Client: Which surface of the target does this nanobody cover?

Consultant: The site is a patch of strands and loops, with a little helix, on a Nudix hydrolase domain-containing protein from the Parcubacteria group. Every structure and outcome here comes from computation, and none from measurement.

Client: Here is the target sequence, which may be one domain of the protein: MSLRHAAAIIIRDQKVLLIKRSDQEDSEPNKWCAPNETLKEGERPADGVVRGVKEELAMRFTIEKQLLDHAYQEHTTFVFVGTADGDIVPALDEVSEYGWFSYGDAKQLVFAYDYDKVIENLHTLGLIEN

And here is the starting nanobody: QVQLQESGGGLVQAGGSLRLSCAASGSNFRIDSAGWYRQAPGKEREQVAGISSSGTTIYADSVKGRFTISRDNDTVYLQMNSLKPEDTAVYYCAALVRLDGRDRTRTAYWGQGTQVTVSS

This is the structural model for those sequences.
Amino acid sequence: MSLRHAAAIIIRDQKVLLIKRSDQEDSEPNKWCAPNETLKEGERPADGVVRGVKEELAMRFTIEKQLLDHAYQEHTTFVFVGTADGDIVPALDEVSEYGWFSYGDAKQLVFAYDYDKVIENLHTLGLIEN
Amino acid sequence: QVQLQESGGGLVQAGGSLRLSCAASGSNFRIDSAGWYRQAPGKEREQVAGISSSGTTIYADSVKGRFTISRDNDTVYLQMNSLKPEDTAVYYCAALVRLDGRDRTRTAYWGQGTQVTVSS
Repeated sequence: MSLRHAAAIIIRDQKVLLIKRSDQEDSEPNKWCAPNETLKEGERPADGVVRGVKEELAMRFTIEKQLLDHAYQEHTTFVFVGTADGDIVPALDEVSEYGWFSYGDAKQLVFAYDYDKVIENLHTLGLIEN
Repeated sequence: QVQLQESGGGLVQAGGSLRLSCAASGSNFRIDSAGWYRQAPGKEREQVAGISSSGTTIYADSVKGRFTISRDNDTVYLQMNSLKPEDTAVYYCAALVRLDGRDRTRTAYWGQGTQVTVSS
């Protein structure tokens, strides 16, 4: 089982796209995170994040930069910032809600996998604002 | 607060057609995006088709060229042509809904499902 993941930080108008995990998820149901994907064996993190955004949201993700890795327990998530083209058509069996969040709004959410730390870093870097 | 109701399912011979409808009801809502999903006995639920707020469509490979998703404000449709026995399943409508007074989030609602049975 892969302990490696990739997350897409998609920014529009200084807000970040967040998804709420379905209540049917085995792990961390009904909590918020950035779109993310478990990497396949041998898959480069940059390829995995592009694939994950296409599969989960039907969008084309264009990477602009990579941030510090996000650690949660023994898992490592490679974090990429960028833009996504296309309208969102989410996989509704995995995602129960989505939205575009300012920092102030995101702080009120309950996050999966310590993604609140990722959100704090986005604000520190000036990528999202109140 | 929003309810989705499928209709149009039933028994049809292979090669035939069915048109599924999904009516959304409630107050002060707008459908953002929508999709059709299906679940055959003993299998996991799979996405069949999706449509964005701007009308962009996606399809599972198994139904491309045979199924067409479309929408108006409160209703989502699935036109199913050239039906095959392997299309037999319960079909579910799902939609992301924006509620008036909430400008940043969309919430998923699911219908209860309609049976489609394709006989050989």

Numbering runs sequentially along each chain, without an antibody scheme. The first round is D32W, in the binder's CDR1. How does it fare?

Consultant: It ranks about level with the start, which remains the running best. The starting design cannot be placed reliably on the target, so the aspartate has no contacts to compare. The tryptophan donates a hydrogen bond to target Y98, but that brings no clear advantage.

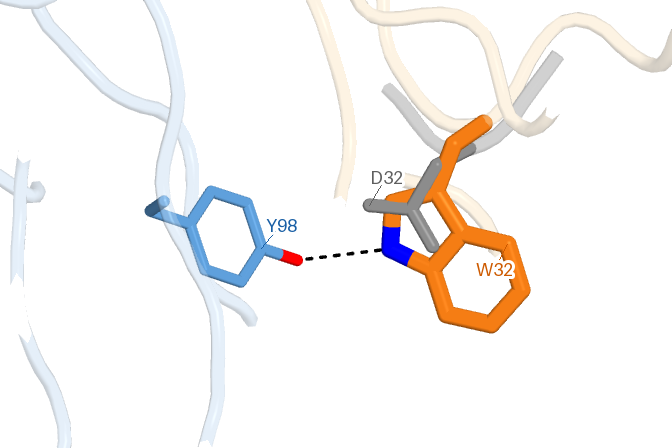
D32W is shown with target Y98, the old side chain in gray, the new one in orange and the target in blue. The close-ups each come from a single predicted structure, whose polar contacts are dashed; the text follows the consensus of the predictions, so the two can differ.

Client: What about L99I, in CDR3?

Consultant: The ranking hardly moves, and the mutation is dropped. Isoleucine keeps leucine's size and greasiness while branching nearer the backbone. It finds no consistent partner on the target, which may be why the change of shape matters so little.

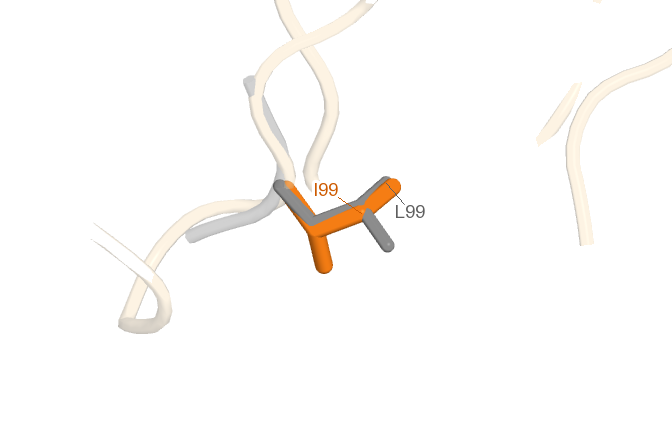
L99I is shown, with no target residue near enough to draw.

Client: And I58V, in CDR2?

Consultant: That also comes out about even, so the start stays. Valine is one carbon smaller than isoleucine. With either residue the binder's placement is uncertain, leaving no contacts to interpret.

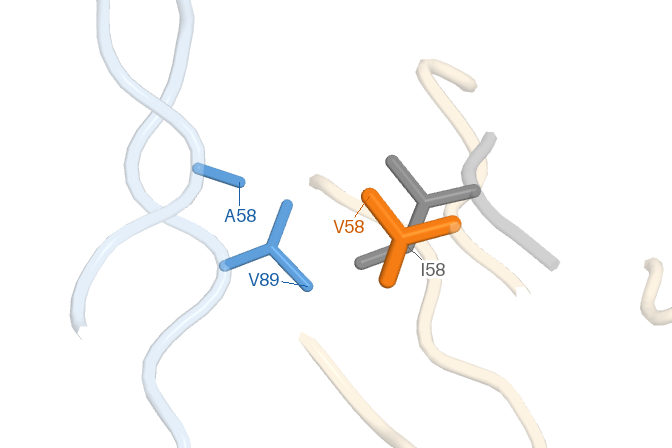
I58V is shown with target A58 and V89.

Client: How does L96W, in CDR3, do?

Consultant: It ranks higher and becomes the running best. Where the leucine design has no dependable placement, the tryptophan rests against target P90, V95, S96, E97 and Y98. Its broad, flat ring spans a loop and the neighbouring strand, and plausibly gives the binder an anchor across both.

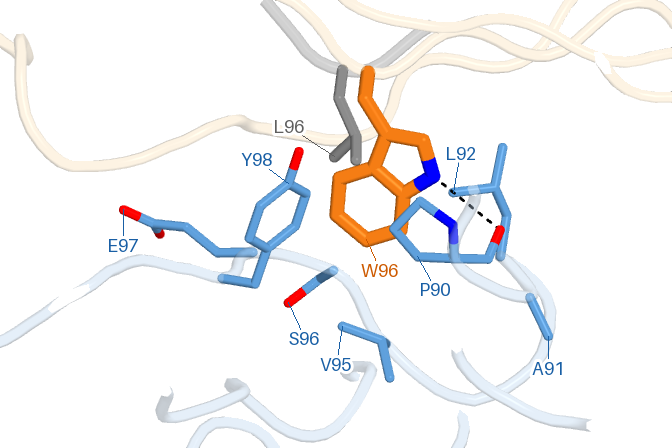
L96W is shown among target P90, A91, L92 and V95 through Y98.

Client: With W96 carried forward, what does T105I in CDR3 do?

Consultant: This design comes out ahead in the prediction, making L96W+T105I the running best. The threonine hydrogen-bonds to target E97 and lies against E97, Y98 and F101. Isoleucine gives up that bond and the Y98 contact but still meets E97 and F101. A nonpolar side chain probably suits the F101 ring and the carbon stem of E97 better.

The interface shifts elsewhere too. Binder S33 and Y37 gain hydrogen bonds to the backbone of target I88 and A91, respectively, and Y37 settles against target P90, while binder I58 eases away from target V89.

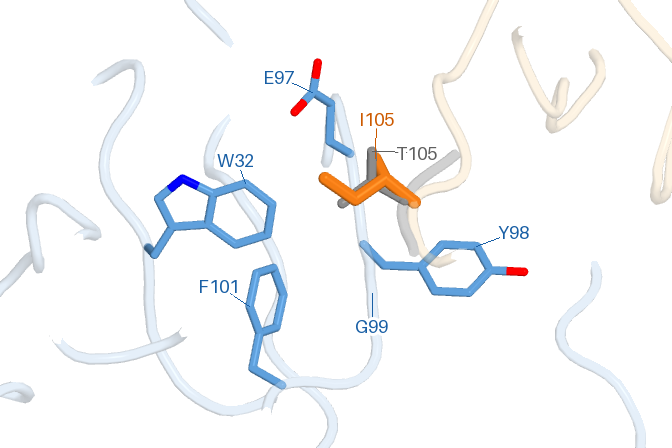
T105I is shown with target W32, E97, Y98, G99 and F101.

Client: What happens with I58V on this background?

Consultant: It ranks about the same, and I58 stays. The isoleucine only grazes target V89, and valine only grazes target A58 and V89, so there seems little packing at stake. Binder Y37 loses its hydrogen bond to the target A91 backbone without evident cost.

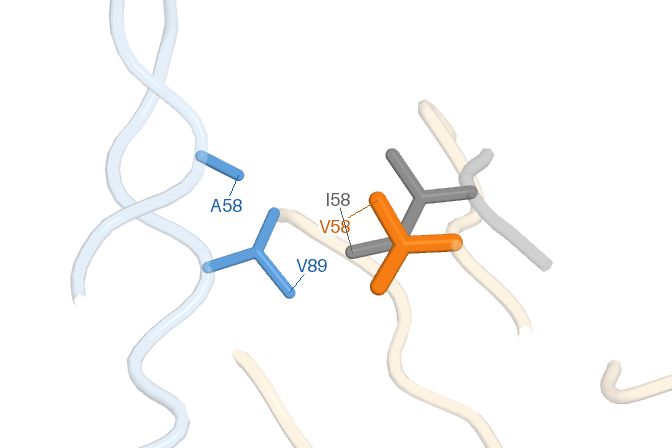
I58V is shown beside target A58 and V89.

Client: How about I105L+A108P, both in CDR3?

Consultant: The pair ranks far lower and is discarded. In the running best, I105 contacts target E97 and F101, while A108 sits against target S96 and shares a backbone-to-backbone hydrogen bond with it. The variant has no reliable placement. Proline lacks an amide hydrogen and restricts the backbone, so it could disrupt that pairing with the target strand. Leucine's different branching could also matter, and the round cannot separate the two.

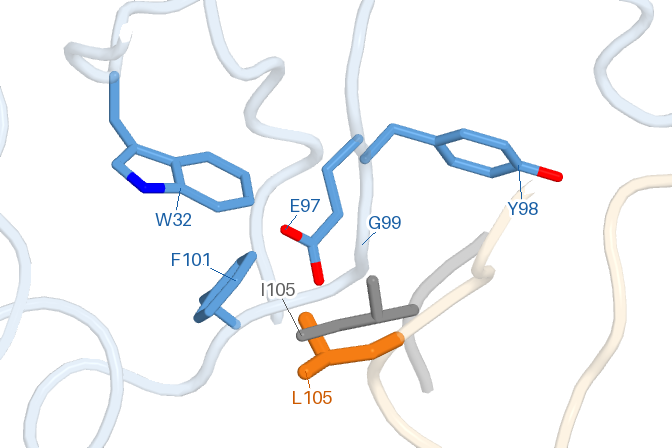
I105L is shown with target W32, E97, Y98, G99 and F101.

Client: What does the reversion W96L do?

Consultant: It comes out behind, so the tryptophan stays. W96 here reaches target I88, V89, P90 and V95 through Y98, whereas leucine meets only P90, L92 and Y98. Binder Y37 shifts from target P90 and A91 toward L92, and binder S33 loses its bond to target I88. A new hydrogen bond from binder D32 to target Y98 does not make up the difference. Leucine appears too small to cover this stretch of strand.

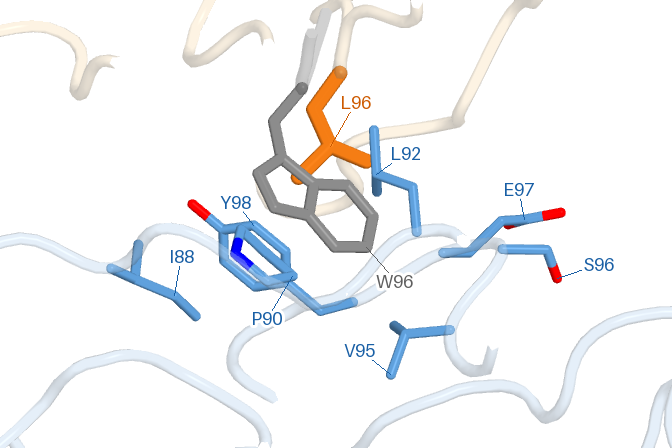
W96L is shown among target I88, P90, L92 and V95 through Y98.

Client: And G101R, in CDR3?

Consultant: That ranks lower, and glycine is kept. Neither residue holds a lasting contact with the target, so any explanation is indirect. Binder R102 loses its salt bridge to target E97, and binder Y37 and W96 lose packing with target A91 and V89, respectively, although binder I58 picks up V89. The loop may need glycine's flexibility, or may tolerate another positive charge poorly.

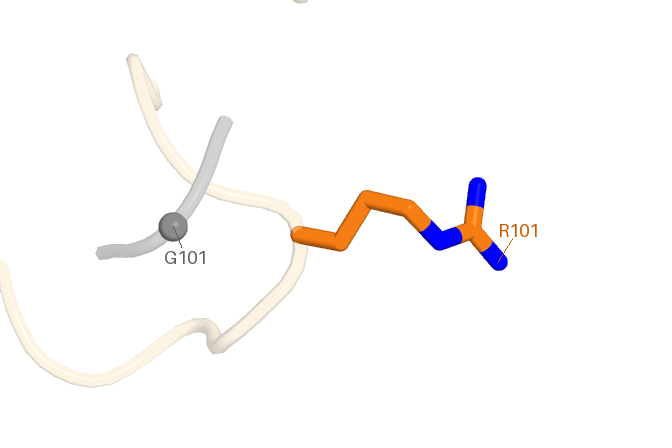
G101R is shown with the old binder laid onto the new pose and no target residue near enough to draw.

Client: Back in CDR1, how does D32I fare?

Consultant: It falls behind the running best and is not kept. The aspartate just brushes target Y98, and isoleucine makes no persistent contact. Binder Y37 also loses its hydrogen bond and packing with target A91. The mutation seems to replace a water-friendly side chain with a greasy one that has nothing on the target to bury against.

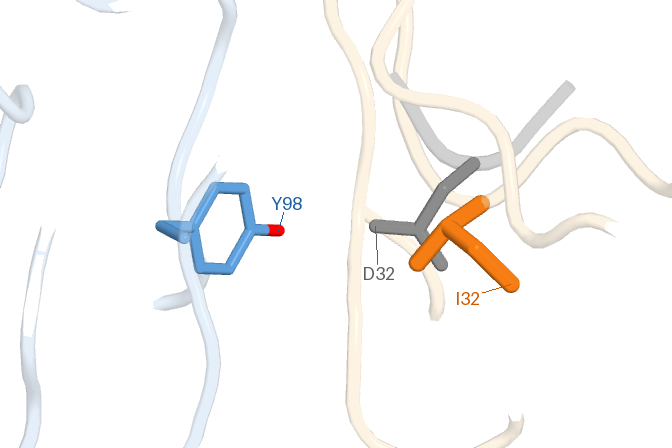
D32I is shown with target Y98.

Client: What about R98S+I105T, both in CDR3?

Consultant: Together they rank lower, and neither is carried forward. Binder position 98 has no regular target partner as arginine or serine. T105 regains its hydrogen bond to target E97 and its contact with Y98, while the binder S33 and Y37 contacts that arrive with isoleucine disappear. The earlier T105I round suggests that the reversion could account for the drop, but an effect of R98S cannot be excluded.

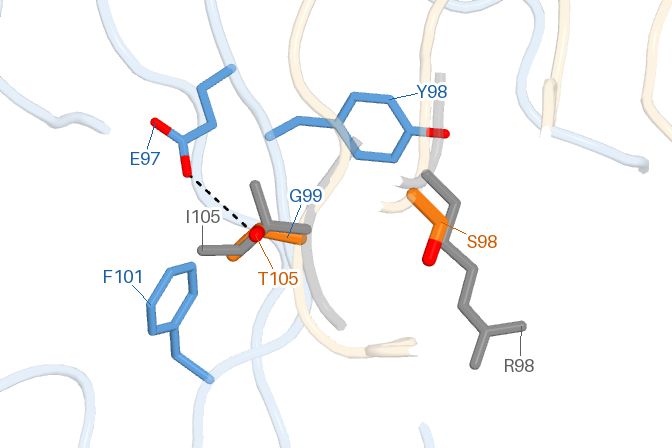
R98S+I105T is shown with target E97, Y98, G99 and F101.

Client: How does D32F compare?

Consultant: It comes out far behind, so D32 remains. Phenylalanine, like aspartate, merely skims target Y98. Binder Y37 loses contact with target P90, and binder W96 with target V89. As with isoleucine, the added hydrophobic surface finds no real partner, though these modest contact changes do not explain so large a fall.

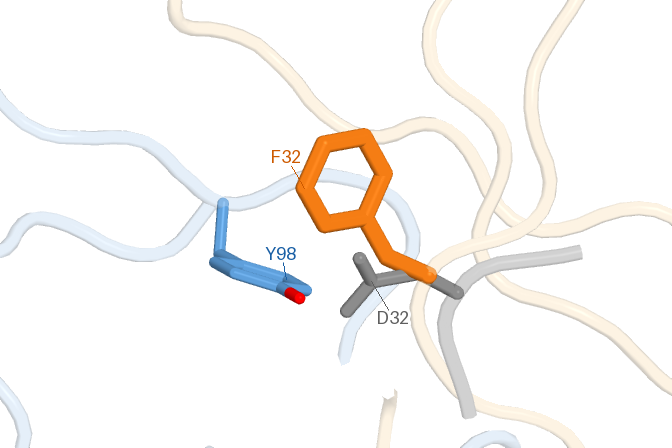
D32F is shown beside target Y98.

Client: What does I105Q do in CDR3?

Consultant: The design ranks far lower, and isoleucine stays. I105 lies against target E97 and F101, whereas the glutamine variant cannot be placed with confidence. A flexible, polar amide is presumably a poor substitute for a compact hydrocarbon beside the F101 ring.

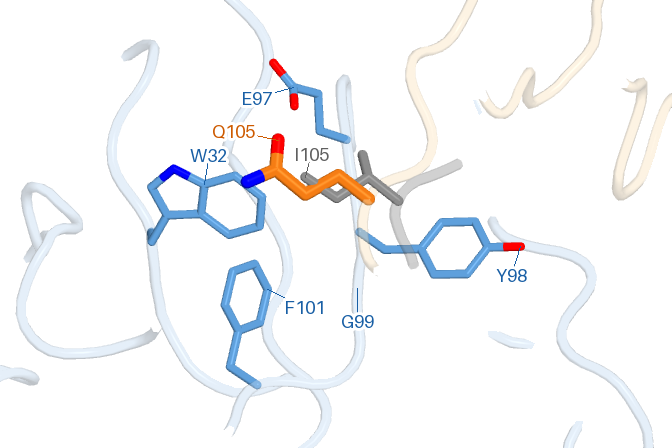
I105Q is shown with target W32, E97, Y98, G99 and F101.

Client: And R106W, at the next position along?

Consultant: It comes out behind in the prediction and is set aside. Both residues pair backbone to backbone with target Y98 and lean against it, and tryptophan extends to target G99 and W100. Meanwhile binder Y37 loses its hold on target P90 and A91 and, along with binder W110, meets target L92 instead. The bulky ring may shift how the binder sits, so more local contact need not mean a better interface overall.

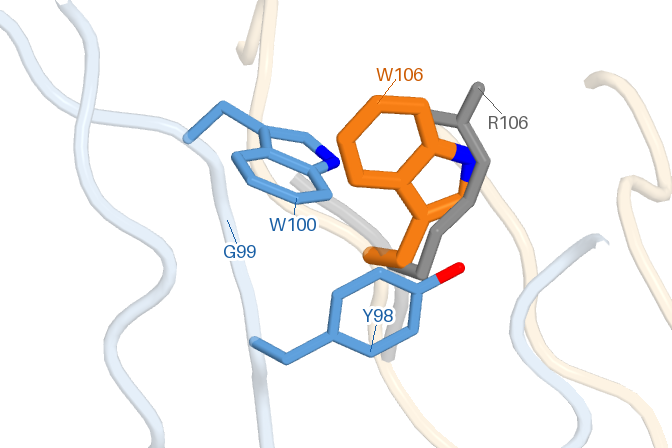
R106W is shown with target Y98, G99 and W100.

Client: How does S54R+A94M fare, in CDR2 and CDR3 respectively?

Consultant: It ranks far higher, and both mutations join L96W+T105I in the running best. S54 hydrogen-bonds to target D87 through its side chain and backbone, while arginine lies along D87 and forms a salt bridge with it. Binder T56 gains a hydrogen bond and packing with D87 too, and binder I58 now rests on target A58. Binder S33 lets go of target I88, and binder Y37 of target P90.

A94 has only a glancing contact with target P90, and methionine has no consistent one. Pairing a positive charge with D87 is therefore the more visible explanation, but neither mutation appears alone, and M94 could help by shaping the binder itself.

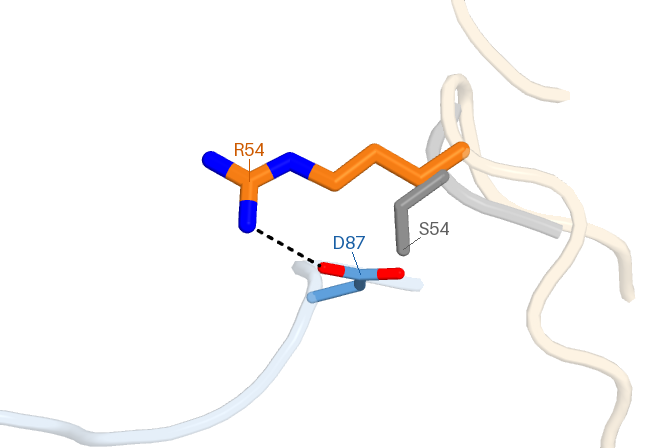
S54R is shown with target D87.

Client: From that design, what does W96L+I105G do?

Consultant: It lands far behind, leaving the running best unchanged. Beforehand, W96 covers target P90, L92 and V95 through Y98, and I105 meets target E97 and F101. Afterward there is no trustworthy placement. Shrinking one side chain and removing the other probably strips packing from two places along the strand, though this round cannot apportion the loss.

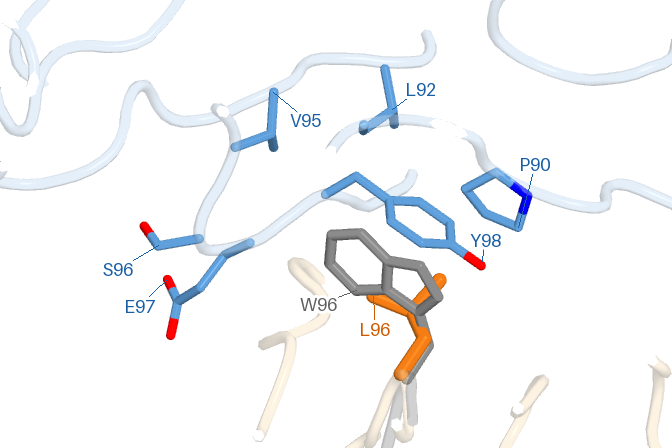
W96L is shown with target P90, L92 and V95 through Y98, the variant laid onto the earlier design's pose.

Client: What about I105K?

Consultant: Lysine ranks far lower, so I105 is retained. It keeps isoleucine's contact with target F101, reaches the target's W32 and forms a salt bridge with target E97. However, binder R102 loses its own salt bridge to E97, and binder T107 loses its hydrogen bond there. The lysine seems to compete for an acid that already has partners, while bringing a charge to a spot that favors hydrocarbon.

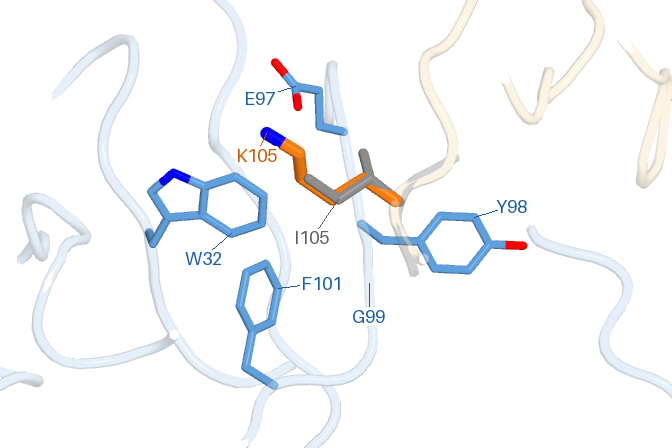
I105K is shown with target W32, E97, Y98, G99 and F101.

Client: And W96L alone, on this running best?

Consultant: It comes out far behind and is dropped. Leucine touches target P90 and Y98 but gives up tryptophan's contacts with L92, V95, S96 and E97. Binder S52 and T56 also lose their hydrogen bonds to target D87. New contacts, from binder S53 to D87 and from binder Y37 and M94 to P90, do not compensate. The large ring appears to matter both for its own packing and for how CDR2 meets the target.

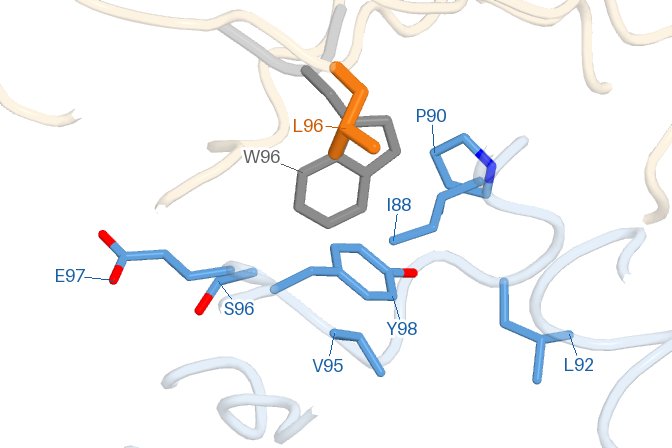
W96L is shown with target I88, P90, L92 and V95 through Y98.

Client: Which design is best overall?

Consultant: S54R+A94M+L96W+T105I ranks far higher than the start and has a confidently predicted interface. Its sequence is: QVQLQESGGGLVQAGGSLRLSCAASGSNFRIDSAGWYRQAPGKEREQVAGISSRGTTIYADSVKGRFTISRDNDTVYLQMNSLKPEDTAVYYCMAWVRLDGRDRIRTAYWGQGTQVTVSS

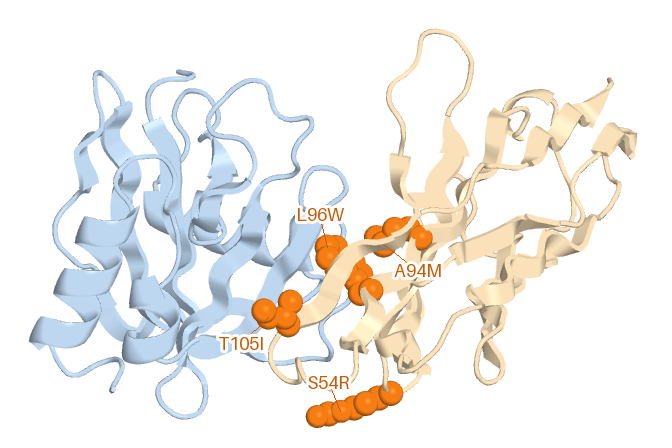
The whole final complex is shown with the target in pale blue, the binder in pale orange and the side chains that differ from the start as orange spheres.

Client: So what does this target want from a binder?

Consultant: The predictions favor a CDR3 that runs along the target strand, with binder R104, R106 and A108 pairing backbone to backbone with target W100, Y98 and S96. They favor two hydrophobic side chains alongside: a broad tryptophan at binder 96, spanning the target's P90 loop and the strand, and isoleucine at binder 105, against target E97 and F101.

Around that core, they favor basic and hydroxyl side chains facing the target's acids. Binder S52, R54 and T56 surround target D87, although R54's benefit is seen only together with M94. Binder R102 and T107 engage target E97, and binder R104 bridges to target D105. Binder I58 covers target A58 and V89, while framework Q47 meets target P90 and A91, and framework W110 meets target D93.

On the binder, the predictions disfavor shrinking 96 to leucine, placing polar or charged residues at 105, and making G101R, R106W, D32I or D32F. Proline within the paired backbone is suspect too, though it never appears alone. An added contact or salt bridge is best judged together with the contacts it displaces.